# Substitutions in a minibinder against CowN

The target was the N(2)-fixation sustaining protein CowN, from Pseudomonadota.

Target sequence: MSQDQDNTATDRYVSFIGIECDRNAERIVGFIERLAKGPASDNAYWQAFLEKIEKSRSGDTATGDALFLVHSHINLIRDLFEEYDDEEAMALLEKVEIECC

Starting binder sequence: SPFAPFEEIYKRIKALGKGFDPSLIEEAERRLEEVRDAIGDEELFEAFKKLIEKAKRKLSRRIFVPALYMLGLHAEGASAERVLRYAKIYLAQ

Modelled complex:
């Protein structure tokens, strides 16, 4: 008899497209925020990116959401993660690019 | 599900990694007409159609994959308003 007890809540409902593109984009933004508020705090480009994220979170539909902002800045985000050698962030970005972009 | 063909297209795109097969856009265009009634909202249907046409015109994975994602959101019950807001961002590019 099959058992359903070892399913995790996050694994039970994965749509054919809803492979967590929005969630993973927010996680990428988290990595960016940590770097931009720390070692890259003097970098005007990343401070401007943080402002775009803030506008998006306040409901500005013209700015787009996290997934759009990650997608439209993806090459510079890759450079940022490589500059600080964040292997976890680089792996997640590659996954997001393949699945969502 | 009437949206199952889009799931198959997505799986084929994903199997190519960062590669791209533009013939999948043509298939999505044909399949989109078949789900017009299932979508129900004419503004949303037209937005999907414009996204797919734009992806086809530009041969653009960067538009096509988000379009499939939006169809997936709709197929899973996201409101037409939410999906349309997202689609308009990509149409404005």
């Amino acid at each position: 008899m099959s058992q359903d007890q070892d399913n995790t809540a996050t694994d039970r409902y994965v749509s054919f497209i809803g492979i967590e593109c929005d969630r993973n984009a927010e996680r990428i933004v988290g990595f960016i925020e940590r770097l931009a508020k720390g070692p890259a705090s003097d970098n005007a480009y990343w401070q401007a990116f943080l402002e775009k994220i803030e506008k998006s979170r306040s409901g500005d539909t013209a700015t787009g959401d996290a997934l759009f902002l990650v997608h439209s800045h993806i090459n510079l985000i890759r450079d940022l993660f490589e500059e600080y050698d964040d292997e976890e962030a680089m792996a997640l970005l590659e996954k997001v690019e393949i699945e969502c972009c | 599900s009437p949206f199952a063909p889009f799931e198959e297209i997505y799986k084929r795109i994903k199997a190519l990694g960062k590669g791209f097969d533009p013939s999948l856009i043509e298939e999505a265009e044909r399949r989109l007409e078949e789900v017009r009634d299932a979508i129900g909202d004419e503004e949303l249907f037209e937005a999907f159609k414009k996204l797919i046409e734009k992806a086809k015109r530009k041969l653009s994975r960067r538009i096509f994959v988000p379009a499939l994602y939006m169809l997936g959101l709709h197929a899973e019950g996201a409101s037409a308003e939410r999906v349309l807001r997202y689609a308009k961002i990509y149409l404005a590019q």

Every structure and binding effect described here was predicted by computer, and none was measured in a laboratory.

Round 1. With the starting design as the baseline, the loop substitution K18N made predicted affinity fall sharply. The lysine had formed salt bridges with the target's E94 and E97, despite the like charge of target R78 nearby. With asparagine, the binder could not be placed reliably, which suggested that a short, neutral side chain could not replace those charge pairings.

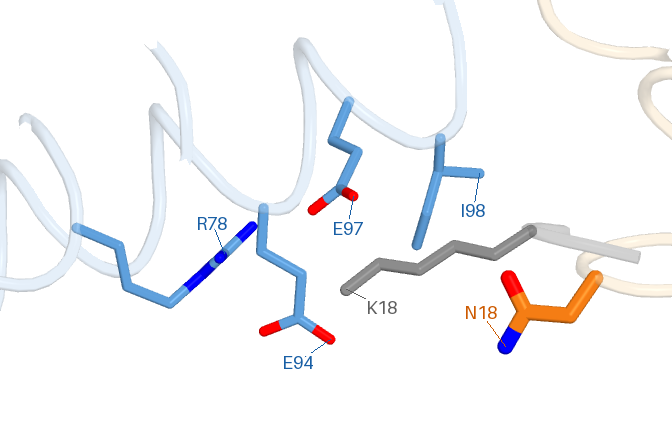
K18N beside target R78, E94, E97 and I98, with the old side chain in gray, the new one in orange and target residues in blue. In every panel, a dashed line is a polar contact in that particular model; only those that persist from model to model count as bonds in the text.

Round 2. K18R, at the same loop position, left predicted binding essentially unchanged. Arginine kept the salt bridge to target E97, lost the one to E94 and no longer sat close to R78. A positive charge that reached this acidic patch seemed to be enough. The baseline kept its lysine.

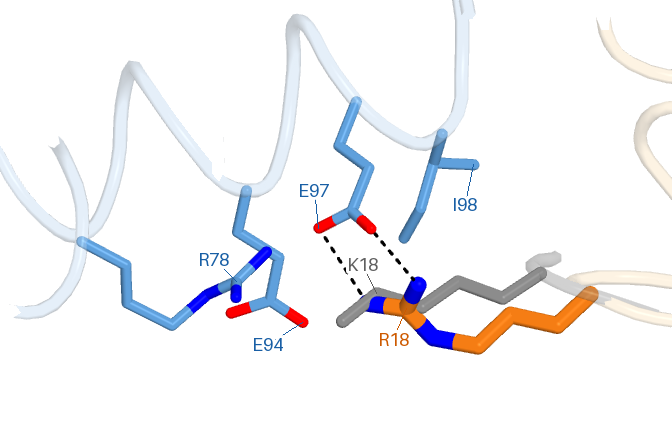
K18R shown with target R78, E94, E97 and I98.

Round 3. R61L, in the binder's helix 4, scored far below the baseline. Arginine had hydrogen-bonded to the backbone of target E97 and I98, something a leucine side chain cannot do. No dependable binding arrangement emerged for the variant, so those bonds probably helped to anchor the helix.

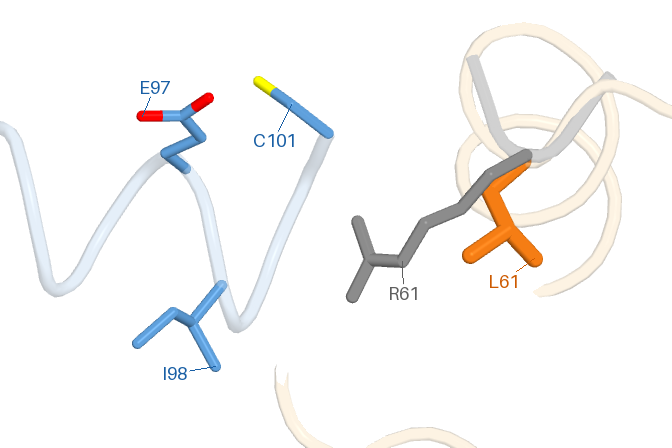
R61L laid onto the baseline's pose, near target E97, I98 and C101.

Round 4. The loop substitution G17F was predicted to be harmful. Glycine had only grazed target I98, and with phenylalanine the binder's placement became uncertain. The large, rigid ring may have been hard to accommodate, although so faint an original contact did not establish a cause.

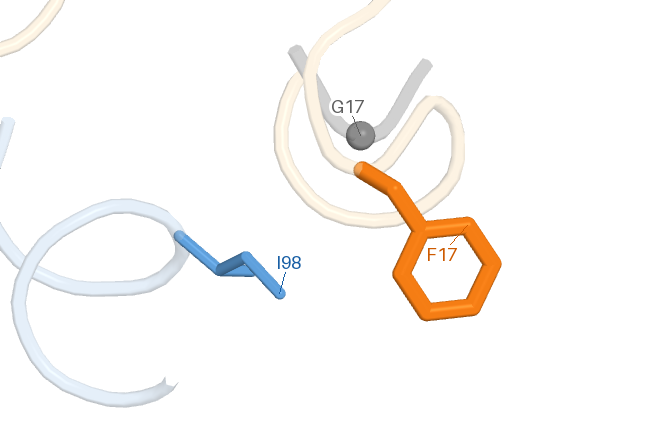
G17F next to target I98.

Round 5. Predicted binding was greatly reduced by Y69E in helix 4. Tyrosine had rested against target I17, C21 and L67 while hydrogen-bonding to D22, whereas the glutamate variant gave no trustworthy complex. It likely suffered both from losing the aromatic surface and from bringing a negative charge toward an aspartate.

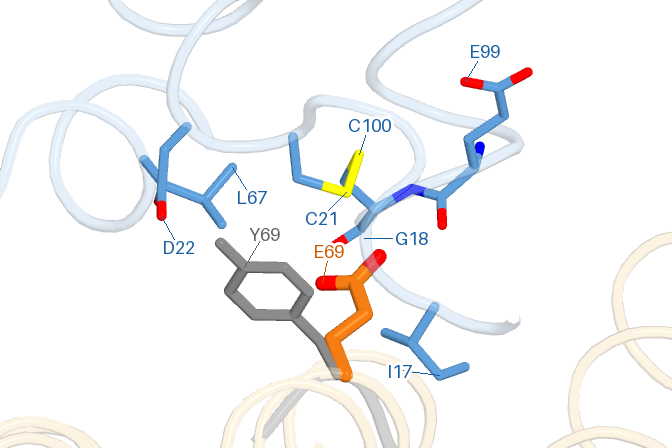
Y69E overlaid on the baseline's pose, with target residues including I17, C21, D22 and L67.

Round 6. V65A, also in helix 4, underperformed the baseline by a wide margin in silico. Valine had nestled against the target's terminal cysteines, C100 and C101. Alanine left the binding mode unresolved, suggesting that even this small piece of hydrophobic packing mattered a great deal.

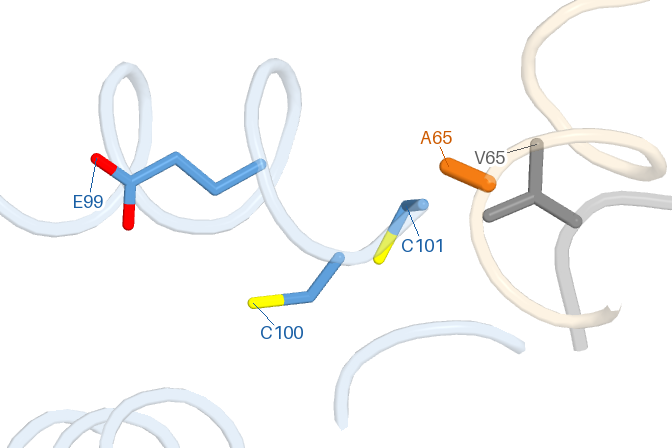
V65A alongside target E99, C100 and C101.

Round 7. Predicted affinity fell steeply with Y69N. The tyrosine's packing and its hydrogen bond to target D22 gave way to a complex that could not be modelled with confidence. Because asparagine is neutral, charge repulsion could not explain both this result and that of Y69E. The shared problem was more plausibly the loss of the ring's size and reach.

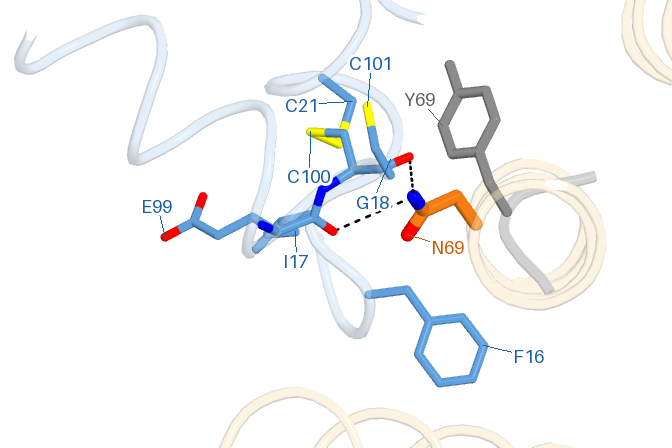
Y69N among target residues including F16, I17, C21 and C100.

Round 8. I89M, in helix 5, was predicted to be helpful and became the new baseline. Isoleucine had leaned on target F68, and methionine kept that contact while also reaching G64. Next door, binder Y90 gained packing against target H71. The longer, unbranched side chain probably followed this surface more closely.

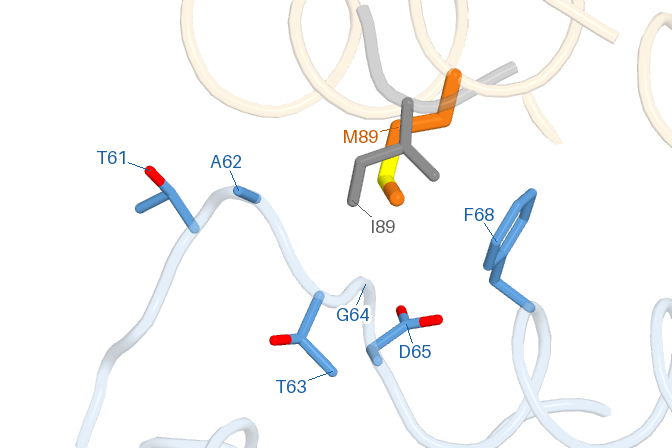
I89M with target F68 and the loop from T61 to D65.

Round 9. K18D scored below the new baseline and was dropped. The loop lysine had paired with target E94 and E97 and lain against E97 and I98, but aspartate made no lasting contact. That fitted a preference for positive charge here. The contacts did not explain why the penalty was milder than for asparagine, which had been tested on a different baseline.

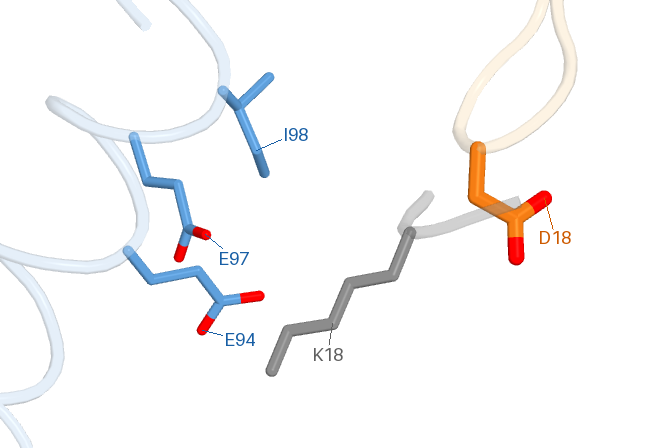
K18D shown with target E94, E97 and I98.

Round 10. L68E, in helix 4, was predicted to be very harmful. Leucine had only brushed target F16 and I17, yet the variant had no convincing bound position. The lost contacts alone hardly accounted for this. A charge may have been costly in these nonpolar surroundings, or the leucine may have supported the binder's own fold.

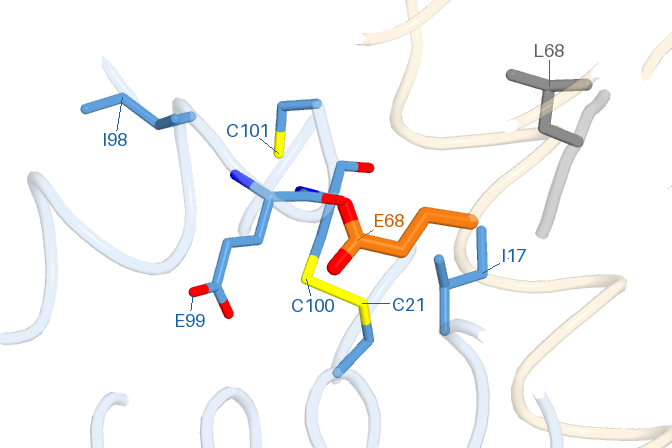
L68E superimposed on the baseline's pose, with target I17, C21 and I98 through C101.

Round 11. Predicted affinity rose sharply with Y86R in helix 5, which joined I89M in the baseline. Tyrosine had simply lain against target D65 and L67. Arginine still touched L67 and formed salt bridges with D22 and D65, so its charged tip apparently suited an acidic site that the ring had merely covered. Elsewhere, binder Y10 picked up target I19, and binder Y69 let go of target I17.

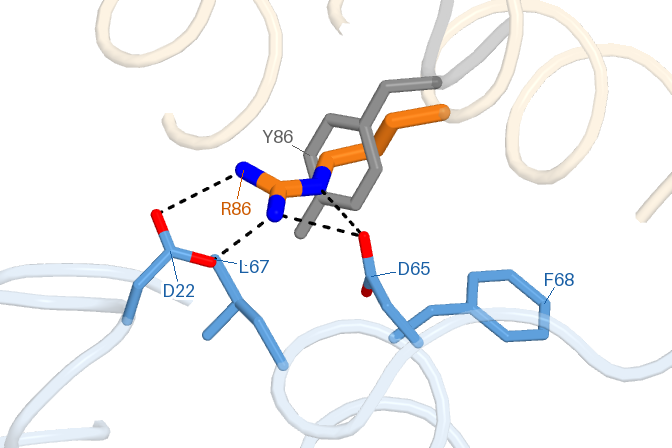
Y86R beside target D22, D65, L67 and F68.

Round 12. E7F, in helix 1, was predicted to be harmless but offered no advantage, and it was not kept. Glutamate had packed against target F16 and I17, while phenylalanine met only F16. Any benefit from pairing aromatic rings may have been offset by the lost contact.

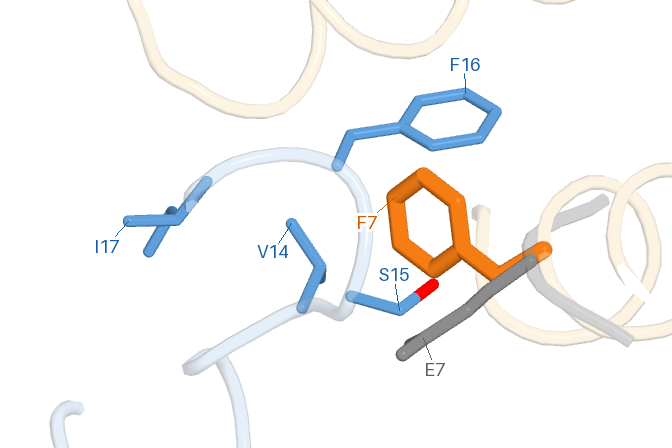
E7F with target V14, S15, F16 and I17.

Round 13. R86P underperformed in silico, so arginine stayed. Proline gave up the salt bridges to target D22 and D65 and the packing on L67, leaving only a glancing contact with D65. Binder Y69 gained target I17 and G18, while binder Y10 lost target I19. The result supported the value of the salt bridges, though proline may also have disturbed helix 5.

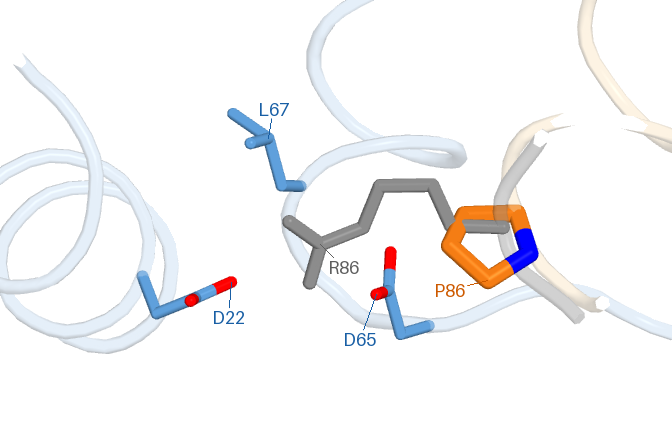
R86P near target D22, D65 and L67.

Round 14. Predicted binding was about unchanged by G17I, and the baseline kept glycine. Isoleucine turned the loop's faint touch on target I98 into real packing, but the binder shifted and its R61 lost the hydrogen bond to the backbone of target E97. Gain and loss may have cancelled. Size alone seemed an incomplete explanation for G17F, since this position tolerated a substantial side chain.

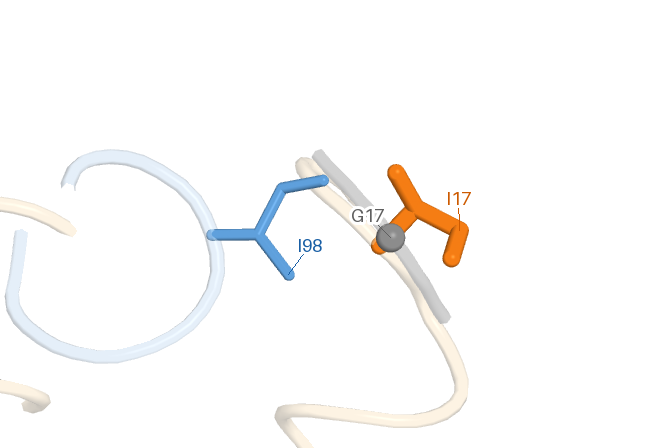
G17I next to target I98.

Round 15. P66H, in helix 4, scored far below the baseline. Proline had sat against target H71, whereas histidine contacted L67 instead. Binder R61 and R62 gained contacts with target C101, but R62 also came near the like charge of target R78, and binder R82 lost its salt bridge to target D22. The larger side chain appeared to force an unfavorable rearrangement.

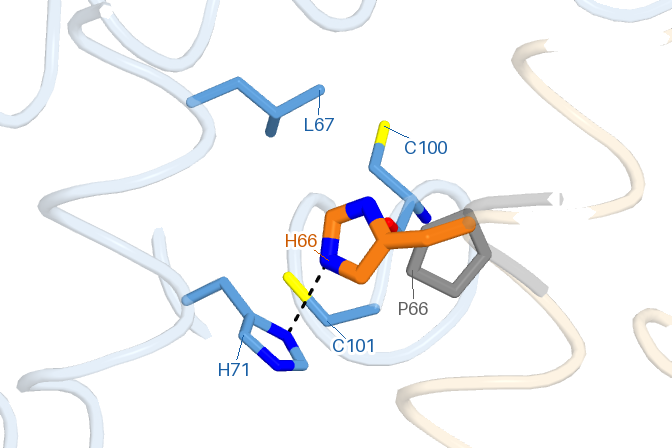
P66H with target L67, H71, C100 and C101.

Round 16. Y69P strongly reduced predicted binding. In this baseline, tyrosine packed against target I19, C21, D22 and L67 and hydrogen-bonded to both the side chain and backbone of D22. Proline held no persistent contact. The binder also moved, separating its Y10 from target I19 and the E99 backbone, and breaking the salt bridge from its K18 to target E94. Loss of the ring was again a likely cause, perhaps compounded by strain in helix 4.

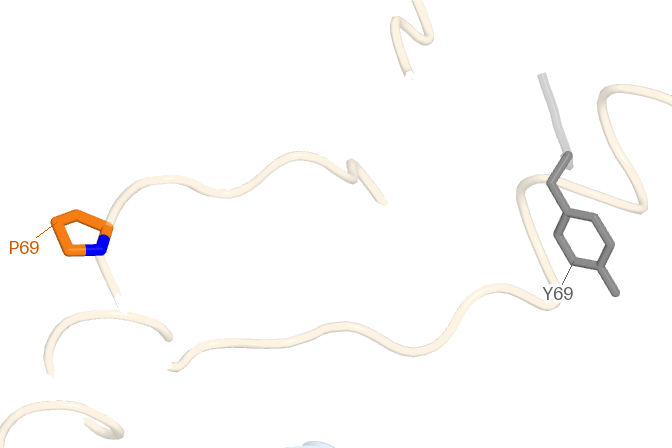
Y69P with the old binder laid onto the new pose, where no target residue was near enough to draw.

Round 17. Y10V, in helix 1, outperformed the baseline in silico and was carried forward. Tyrosine had contacted target I17, I19 and E99, with a hydrogen bond to the E99 backbone, while valine settled against F16 and I17. Binder F3 and L71 now also reached target F16, and binder Y69 gained a backbone hydrogen bond with target S15. In helix 5, R82 lost its salt bridge to target D22, and R85 and M89 parted from target T61 and G64, respectively. The smaller side chain may have let the binder close around F16, outweighing those losses.

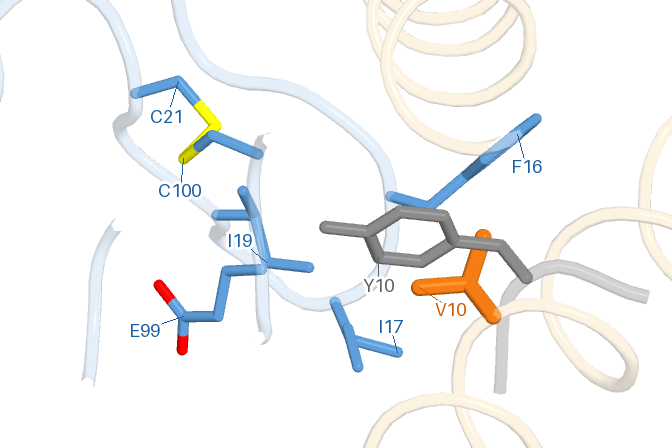
Y10V among target F16, I17, I19, C21, E99 and C100.

The best design overall combined Y10V, Y86R and I89M, and its predicted binding was far better than that of the start, with a confidently modelled interface.

Final binder sequence: SPFAPFEEIVKRIKALGKGFDPSLIEEAERRLEEVRDAIGDEELFEAFKKLIEKAKRKLSRRIFVPALYMLGLHAEGASAERVLRRAKMYLAQ

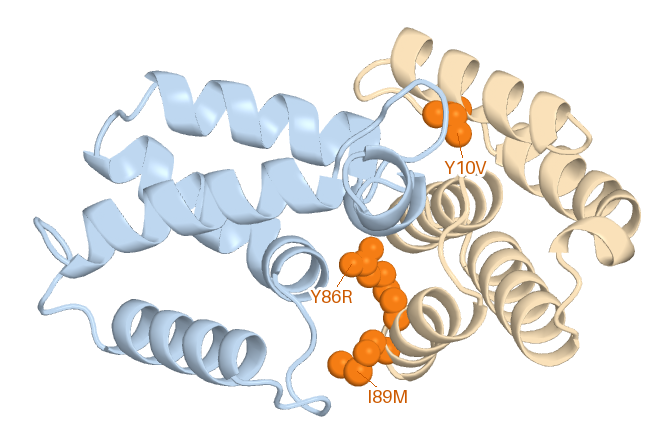
The whole final complex, with the target in pale blue, the binder in pale orange and the side chains from Y10V, Y86R and I89M as orange spheres.

Taken together, the predictions favored a binder anchored by helix 4. They called for tyrosine at 69, packing near target C21 and L67 and hydrogen-bonding to D22, for valine at 65 against the target's terminal cysteines, and for arginine at 61 to reach the backbone of target E97 and I98. Proline at 66 and leucine at 68 were each much preferred to the one alternative tried.

Around that anchor, the predictions favored positive charge facing the target's acidic patches: lysine or arginine at 18 for E94 and E97, and arginine at 86 for D22 and D65. The target's phenylalanines were best served by well-fitted nonpolar side chains, with a compact valine at 10 beside F16 and a flexible methionine at 89 beside F68.

The changes to avoid, according to the predictions, were removing the ring at 69, trimming the side chain at 65, giving up the basic residues at 18, 61 or 86, and placing histidine at 66, glutamate at 68 or phenylalanine at 17. Extra hydrophobic bulk, as phenylalanine at 7 or isoleucine at 17, brought no predicted gain.